The target was the Lcl C-terminal domain-containing protein from Campylobacterales.

Target sequence: MKRITATTLLCTTLLFAASSKIDDKTGLIWQDDQNMQQEFSYEKAKTYCENLKVDGYTDWRLPTLKELATILDLRVDRPALKPGFNIRLSERFWTATPNAAKPKEAWVISFSYGEIESYPVRREYNVRCVRNAKKRK

Starting nanobody (VHH) sequence: QVQLQESGGGLVQAGGSLRLSCAGSGRLSNSLRIAWFRQAPGKEREFVSSIRLSDGSTVYRDSVKGRFTIARDNAANAVYLQMNSLKPEDTAVYYCAAIDYKDLRTYWGQGTQVTVSS

Folding the sequences together gives this model.
Amino acid sequence: MKRITATTLLCTTLLFAASSKIDDKTGLIWQDDQNMQQEFSYEKAKTYCENLKVDGYTDWRLPTLKELATILDLRVDRPALKPGFNIRLSERFWTATPNAAKPKEAWVISFSYGEIESYPVRREYNVRCVRNAKKRK
Amino acid sequence: QVQLQESGGGLVQAGGSLRLSCAGSGRLSNSLRIAWFRQAPGKEREFVSSIRLSDGSTVYRDSVKGRFTIARDNAANAVYLQMNSLKPEDTAVYYCAAIDYKDLRTYWGQGTQVTVSS
């Protein structure tokens, strides 16, 4: 009796989304992996970006309000985000910009509809880390 | 800086209509997005509709699309929200907001109550 062992080679094409994305207009490189699910308090958000290792880079940081606003796209909704970025369902993202008028708050952008508000630093929101592109000579 | 004043809220029976108005204290710049949000007791504030003043493009929450209309009234320096076919689920405090991307700020009105009775 012959044992026929059908070894099915399952060619699993693992679709890896790009883990970072350059914004050519600003020269900023954004975290863009599909596993950005965890929310953080303000101080933990800063530490998360400082410790992030994505695409071989280790110089990640929490973006400023001005920087994060550059990836808004007000022509669209849900999310109000430039094309080509990976979409997550969480709507509120921390910025590194404190509210000078409210010392225990920092600025947040909602990518659902583009609203910009400050919130208490103890609240937990999403993070999208940023880095500068390398200079070219 | 802009200050906003809502008006037009009230009590209405299901199937009825209301028109909310959002008037600016100063000229509403074309750089603004004017939005309506609403908040029911015990719930988070939620988006209703917006209009971008530079080109008049509009966005609606799915549950209000076809029932609510947002438009600019240039003569009145205001934005209105026409709410038709109202349902009890539309009961909330309605807030007008000006989202200013030059200042990187959102300016909020005080809110107006809308109550839809069954």

All structures and binding effects described here were computed rather than measured, and they may be mistaken.

Round 1 applied R52E+R105F to CDR2 and CDR3 of the starting nanobody, which served as the first reference. It had no reliable placement on the target, so neither arginine had assignable contacts. The variant was flagged as a probably looser binder than the reference. It also lacked a reliable placement, leaving no structural explanation, and was not kept.

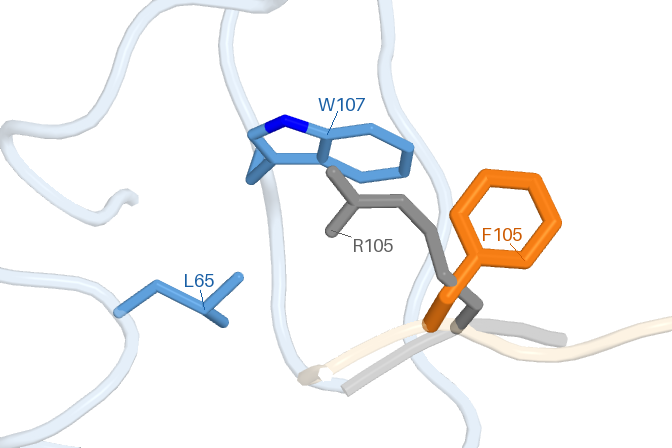
R105F is shown near target Leu65 and Trp107, with the old side chain gray, the new one orange and target residues blue. Here and below, any dashes link polar atoms that lie close in one sampled model; the text goes by what most predictions agree on, which may be fewer bonds.

Round 2 tested R52I+Y101L, again at CDR2 and CDR3 positions with no assignable contacts. In silico, affinity improved greatly over the reference. The binder now adopted a defined position, with its Ile52 against target Arg75 and its Leu101 against target Leu74. Removing a positive charge beside Arg75 and matching leucine with leucine may both have helped, but their effects were not separated. This variant became the reference.

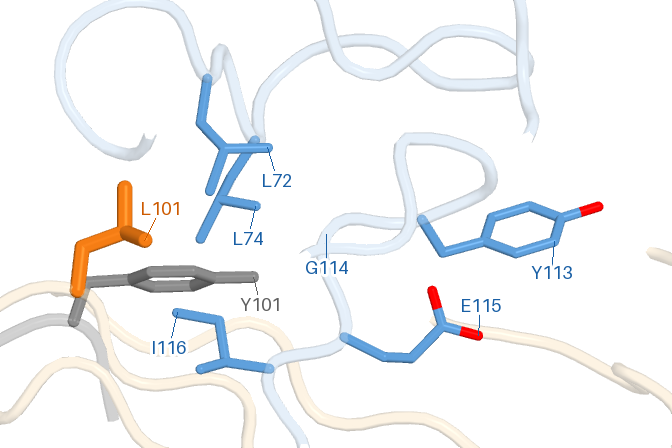
Y101L is shown with target Leu72, Leu74 and Ile116.

Round 3 made R33M in CDR1, where Arg33 lay against target Leu74 and hydrogen-bonded to the backbone of target Leu74 and Tyr113. Predicted binding suffered severely, and no dependable complex emerged. Methionine probably occupied much of the same space while leaving those backbone groups without a hydrogen-bond partner.

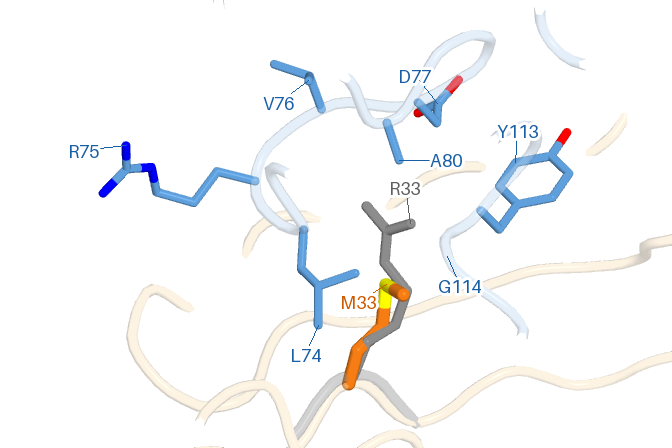
R33M is overlaid on the reference pose beside target Leu74, Asp77 and Tyr113.

Round 4 combined R33F+L104E, replacing the same arginine along with CDR3 Leu104, which rested on the target's helical Leu65 and Lys66. The mutations were estimated to diminish binding sharply. The variant could not be placed with confidence. An aromatic ring at a hydrogen-bonding site and a charge at a hydrophobic contact were both plausible causes.

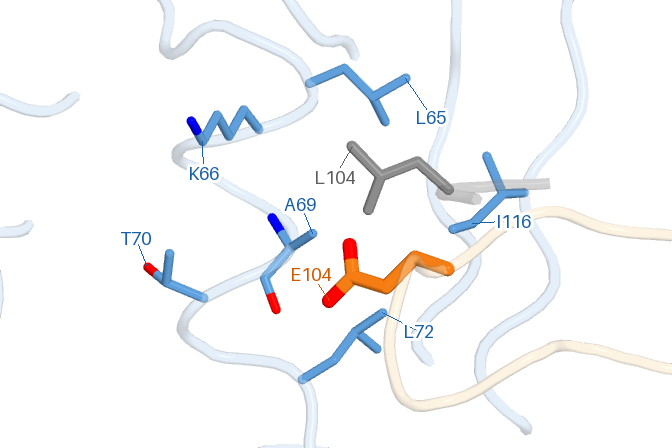
L104E is overlaid on the reference pose near target Leu65, Lys66 and Ile116.

Round 5 examined D100S in CDR3, where Asp100 had no consistent contact with the target. Introduced into the reference, the mutation produced a predicted gain in binding. Ser100 only grazed target Ile116, so direct contacts did not explain the gain; the loss of a charge or a change in loop shape may have contributed. The mutation was carried forward in the new reference.

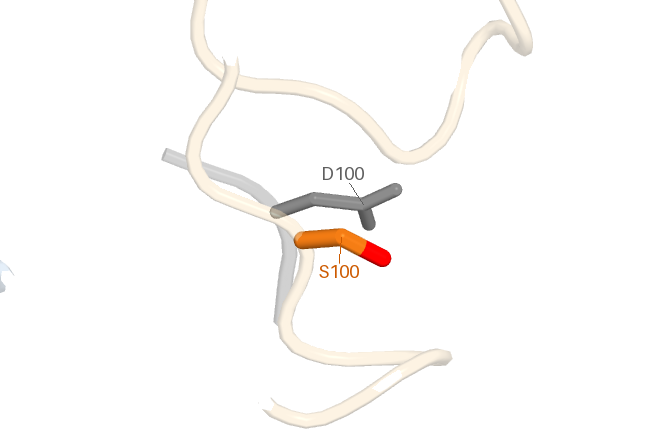
D100S is shown with no target residue close enough to be drawn.

Round 6 introduced D55Y+L101T. In the binder, Asp55 formed a salt bridge with target Arg75, and Leu101 contacted target Leu72 and Leu74. As modelled, the pair rendered the binder far less sticky toward the target. Tyr55 and Thr101 kept the same neighbours, but the salt bridge was gone and a small polar group now faced two leucines; either could account for the loss. Binder Arg33 also traded its packing against target Leu74 for a hydrogen bond to the Val76 backbone.

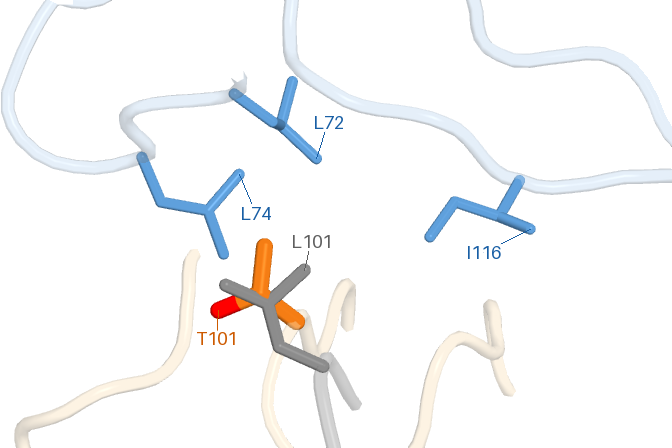
L101T is shown with target Leu72, Leu74 and Ile116.

Round 7 tested R33L. In this reference, binder Arg33 had a salt bridge to target Asp77 in addition to its contacts with Leu74 and Tyr113. The variant was predicted to bind much more loosely. It had no reliable bound position, suggesting that leucine, like methionine, brought bulk to this site without the polar bonds to compensate.

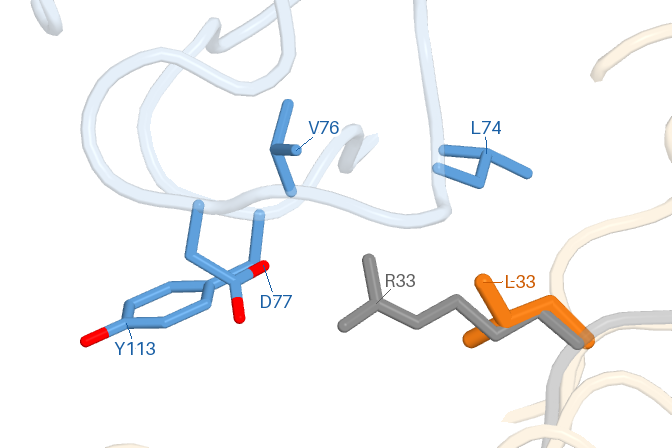
R33L is overlaid on the reference pose with target Leu74, Asp77 and Tyr113.

Round 8 tried R33L+I99S, removing the same arginine together with CDR3 Ile99, which lay against target Leu74 and Gly114. Computed affinity declined steeply relative to the reference. Binder Leu33 still touched target Leu74 but made none of arginine's polar bonds, while Ser99 scarcely reached target Gly114 and Glu115. Because R33L alone had already fared poorly, the contribution of I99S was unclear.

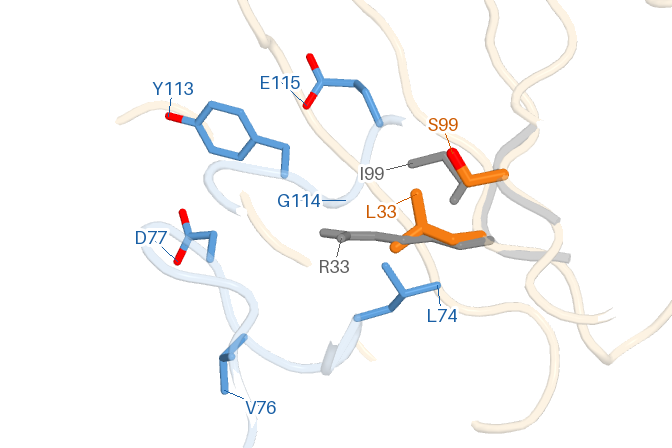
R33L+I99S is shown with target Leu74, Asp77, Gly114 and Glu115.

Round 9 made T106N in CDR3. Thr106 was hydrogen-bonded to the backbone of Ile116 in a target strand, including a main-chain to main-chain bond. Modelled binding suffered heavily. Asn106 touched Ile116 and still bonded to its backbone, but the main-chain pairing disappeared. The binder also lost the Arg33 salt bridge and the Ile99 contacts, suggesting that replacing the β-branched threonine disturbed the seating of the loop.

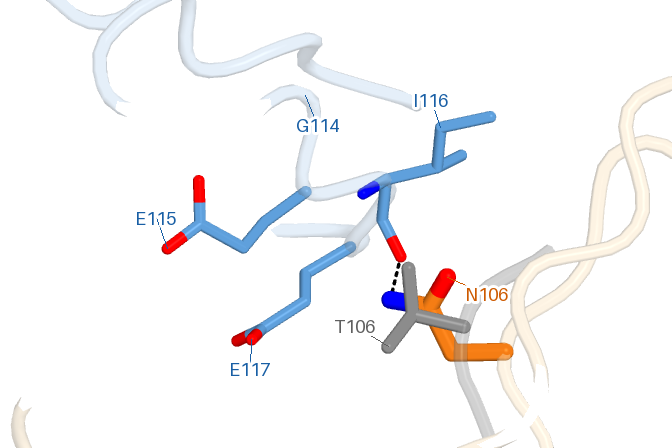
T106N is shown beside target Glu115, Ile116 and Glu117.

Round 10 combined R33A+I52R. Binder Arg33 engaged target Leu74, Asp77 and Tyr113, and binder Ile52 rested on target Arg75. The calculation estimated that the pair greatly diminished binding. Ala33 made only glancing contact with Leu74, and the restored Arg52 lay against Arg75. Repulsion between the two arginines was a plausible cause, although it could not be separated from the loss of the Arg33 bonds.

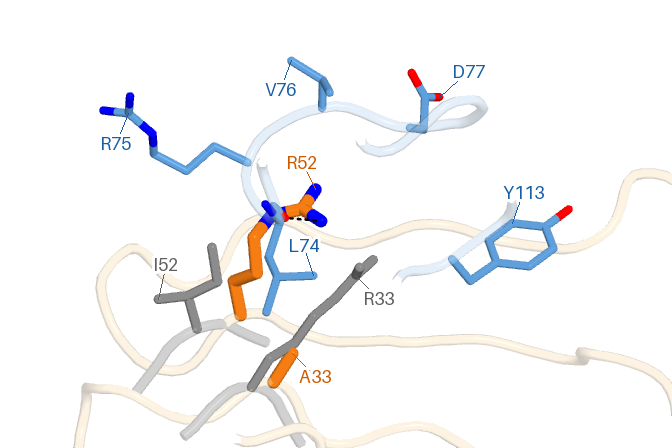
R33A+I52R is shown with target Leu74, Arg75, Asp77 and Tyr113.

Round 11 tested I52L+I99N, replacing the binder isoleucines that contacted target Arg75 and target Leu74 and Gly114, respectively. In the reference background, these mutations produced a predicted loss in binding. Leu52 reached both Leu74 and Arg75, while Asn99 exchanged nonpolar packing for a hydrogen bond to the Gly114 backbone. That exchange may have been unfavorable, and binder Arg33 also lost its salt bridge.

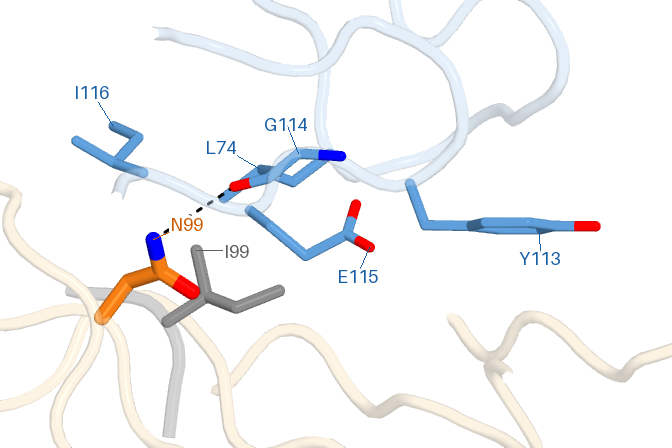
I99N is shown with target Leu74, Tyr113 and Gly114.

Round 12 made L104D at the binder leucine that sat against target Leu65 and Lys66. The mutation left the binder far less sticky in the prediction, with no trustworthy bound structure. A short, charged side chain probably could not cover the nonpolar surface of this helix, despite the nearby lysine.

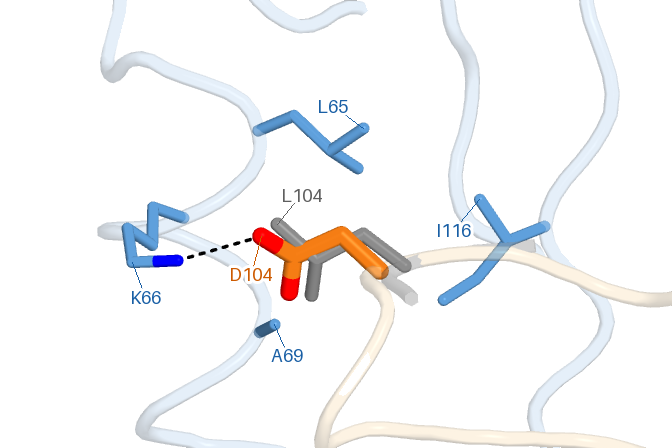
L104D is shown with target Leu65, Lys66, Ala69 and Ile116.

Round 13 introduced I52L+T106H, altering the binder's contacts with target Arg75 and the Ile116 backbone. The variant was flagged as likely to bind far more loosely than the reference. Leu52 stayed on Arg75, and His106 kept a hydrogen bond to Ile116 but lost the main-chain pairing. The binder shifted, gaining contacts with target Tyr113, Gly114 and Glu115 while giving up its Arg33 salt bridge and Ile99 packing. The resemblance to T106N pointed tentatively to position 106.

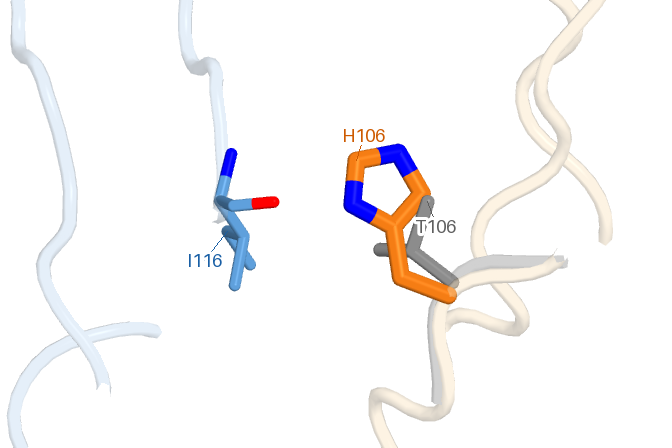
T106H is shown near target Ile116, with the old binder overlaid on the new pose.

Round 14 examined D55N+I99V. Binder Asp55 paired with target Arg75, and binder Ile99 touched target Leu74 and Gly114. In silico, affinity declined relative to the reference. Val99 preserved both contacts, whereas the neutral Asn55 only brushed Arg75, and binder Arg33 lost its bridge to target Asp77. Weaker charge pairing was the likely reason, though neither mutation was tested alone.

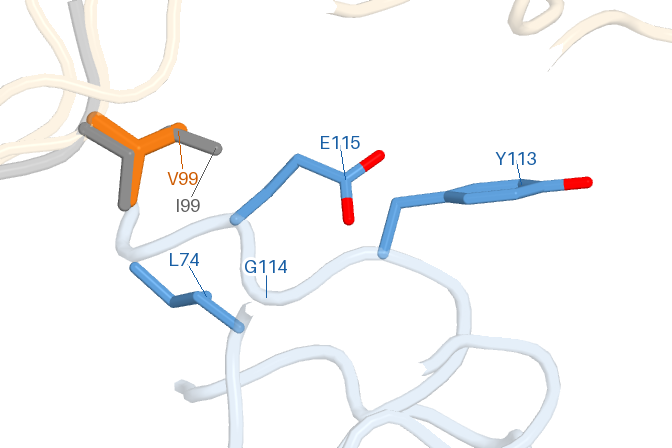
I99V is shown with target Leu74, Tyr113 and Gly114.

Round 15 applied R33A+D103E to the reference, still the design from round 5. Binder Arg33 engaged target Leu74, Asp77 and Tyr113, whereas CDR3 Asp103 had no persistent target contact. Predicted binding improved greatly. Ala33 only skimmed Leu74 and Tyr113, and Glu103 found no stable partner, but the surrounding interface changed. Binder Ala35 now contacted target Tyr113, binder Ser50 hydrogen-bonded to that tyrosine, and binder Phe47 met target Asp77. Meanwhile, binder Ile99 left Leu74 and binder Thr106 lost its main-chain pairing.

Alanine may have opened room for Tyr113 that methionine, leucine and phenylalanine did not. However, R33A had fared badly alongside I52R, and D103E was never isolated, so the gain could be assigned only to the pair. Both mutations entered the new reference.

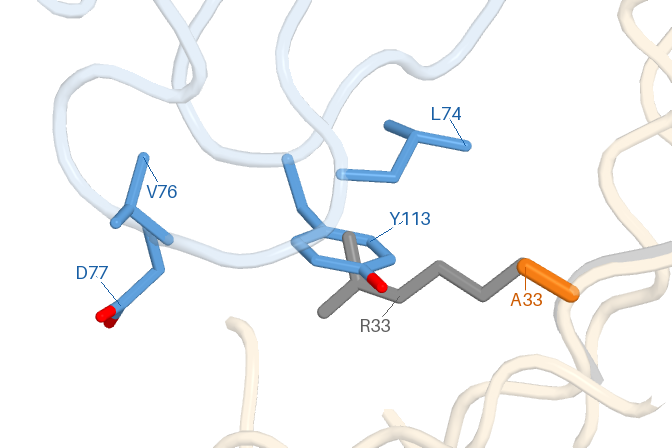
R33A is shown with target Leu74, Val76, Asp77 and Tyr113.

Round 16 made S50R in CDR2, where Ser50 both touched and hydrogen-bonded to target Tyr113. The mutation was estimated to diminish binding. Arg50 bonded to the backbone of target Leu74, Val76 and Tyr113, and binder Thr106 regained its main-chain pairing. However, binder Ala35, Phe47 and Ser57 lost their respective interactions with target Tyr113, Asp77 and Arg75. The long side chain apparently disrupted a close fit that was worth more than the added bonds.

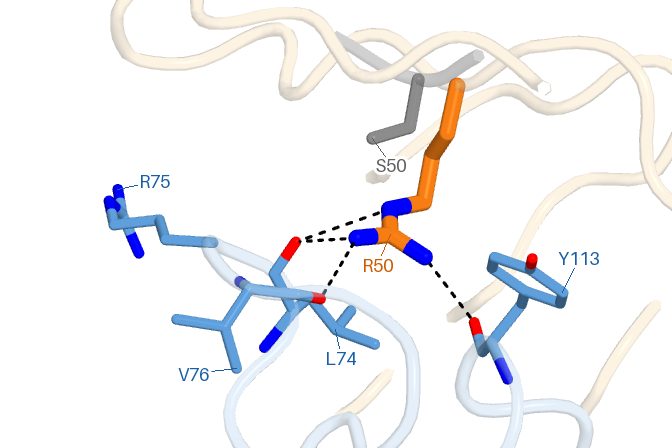
S50R is shown with target Leu74, Arg75, Val76 and Tyr113.

Round 17 tested L104F+T106K. Binder Leu104 contacted target Leu65, Lys66 and Ile116, and binder Thr106 bonded to the Ile116 backbone. Placed in the reference, the pair produced a large computed loss in binding. No credible complex was obtained. Either larger side chain might have crowded the surface around Ile116.

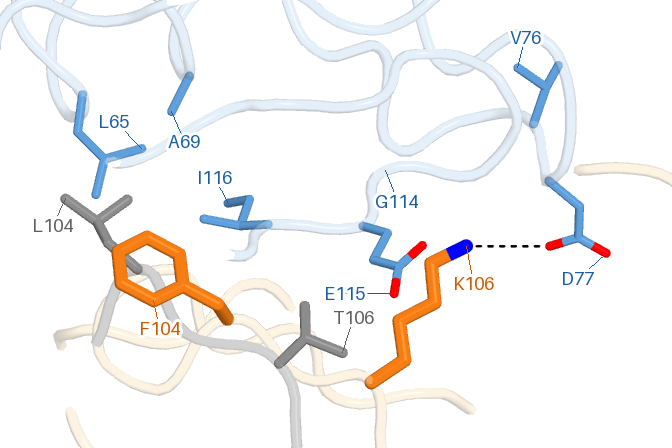
L104F+T106K is shown with target Leu65, Ala69, Glu115 and Ile116.

Round 18 combined I99Y+T106D, replacing binder Ile99, which now lay against target Tyr113, and the same backbone-bonded threonine. The mutations were predicted to make the binder much less sticky toward the target. Its position could not be established, so there were no contacts to interpret. Crowding by the new tyrosine or repulsion between the new aspartate and target Glu115 and Glu117 were possible causes.

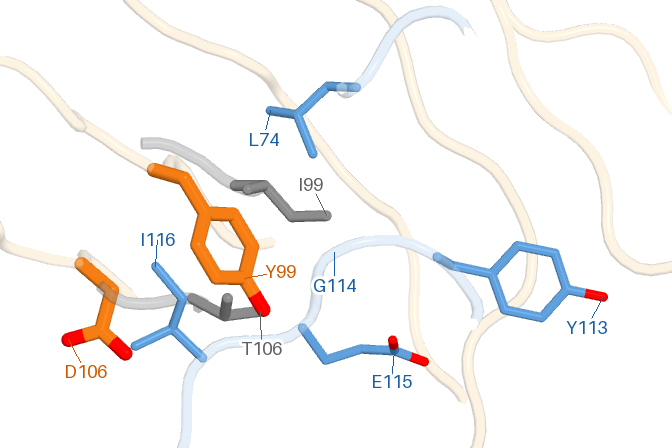
I99Y+T106D is shown with target Tyr113, Glu115, Ile116 and Glu117.

The best design overall came from round 15 and carried R33A+R52I+D100S+Y101L+D103E. It was predicted to bind far better than the starting nanobody, and its interface was modelled with confidence.

Final sequence: QVQLQESGGGLVQAGGSLRLSCAGSGRLSNSLAIAWFRQAPGKEREFVSSIILSDGSTVYRDSVKGRFTIARDNAANAVYLQMNSLKPEDTAVYYCAAISLKELRTYWGQGTQVTVSS

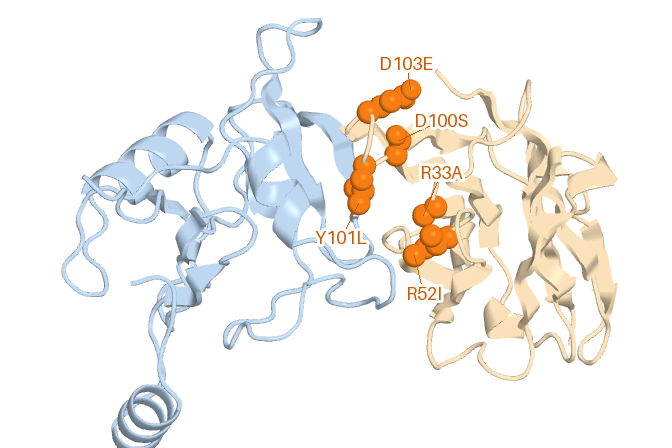
The final complex is shown with the target pale blue, the binder pale orange and the side chains that differ from the start as orange spheres.

Taken together, the predictions favored a binder that covered the target's loop around Leu74 and its segment from Tyr113 to Glu117. Aliphatic side chains supplied much of the packing: binder Ile52 on target Leu74 and Arg75, binder Leu101 on Leu74, binder Ile99 on Tyr113, and binder Leu104 on Leu65, Lys66 and Ile116. Target Arg75 was best served by an acidic partner at binder position 55, supported by a hydrogen bond from Ser57. Target Tyr113 was accommodated by the binder's small Ala33, Ala35 and Ser50, an arrangement seen with Ile52 and Glu103 present. Threonine was preferred at binder position 106, against the target's Ile116 backbone, and serine over aspartate at position 100. The binder's framework also contributed, although it was never varied: Phe37 and Trp108 met target Glu115, Arg45 and Trp108 bonded to target Glu117, and Phe47 contacted target Asp77 and Tyr113.

The predictions disfavored bulky nonpolar residues at binder position 33, arginine at 50, acidic residues at 104 and every tested replacement of Thr106. On the weaker evidence of paired mutations, they also argued against a charge at 52, loss of the charge at 55, and polar residues at 99 or 101. Extra hydrogen bonds brought no predicted benefit when they came at the expense of existing packing.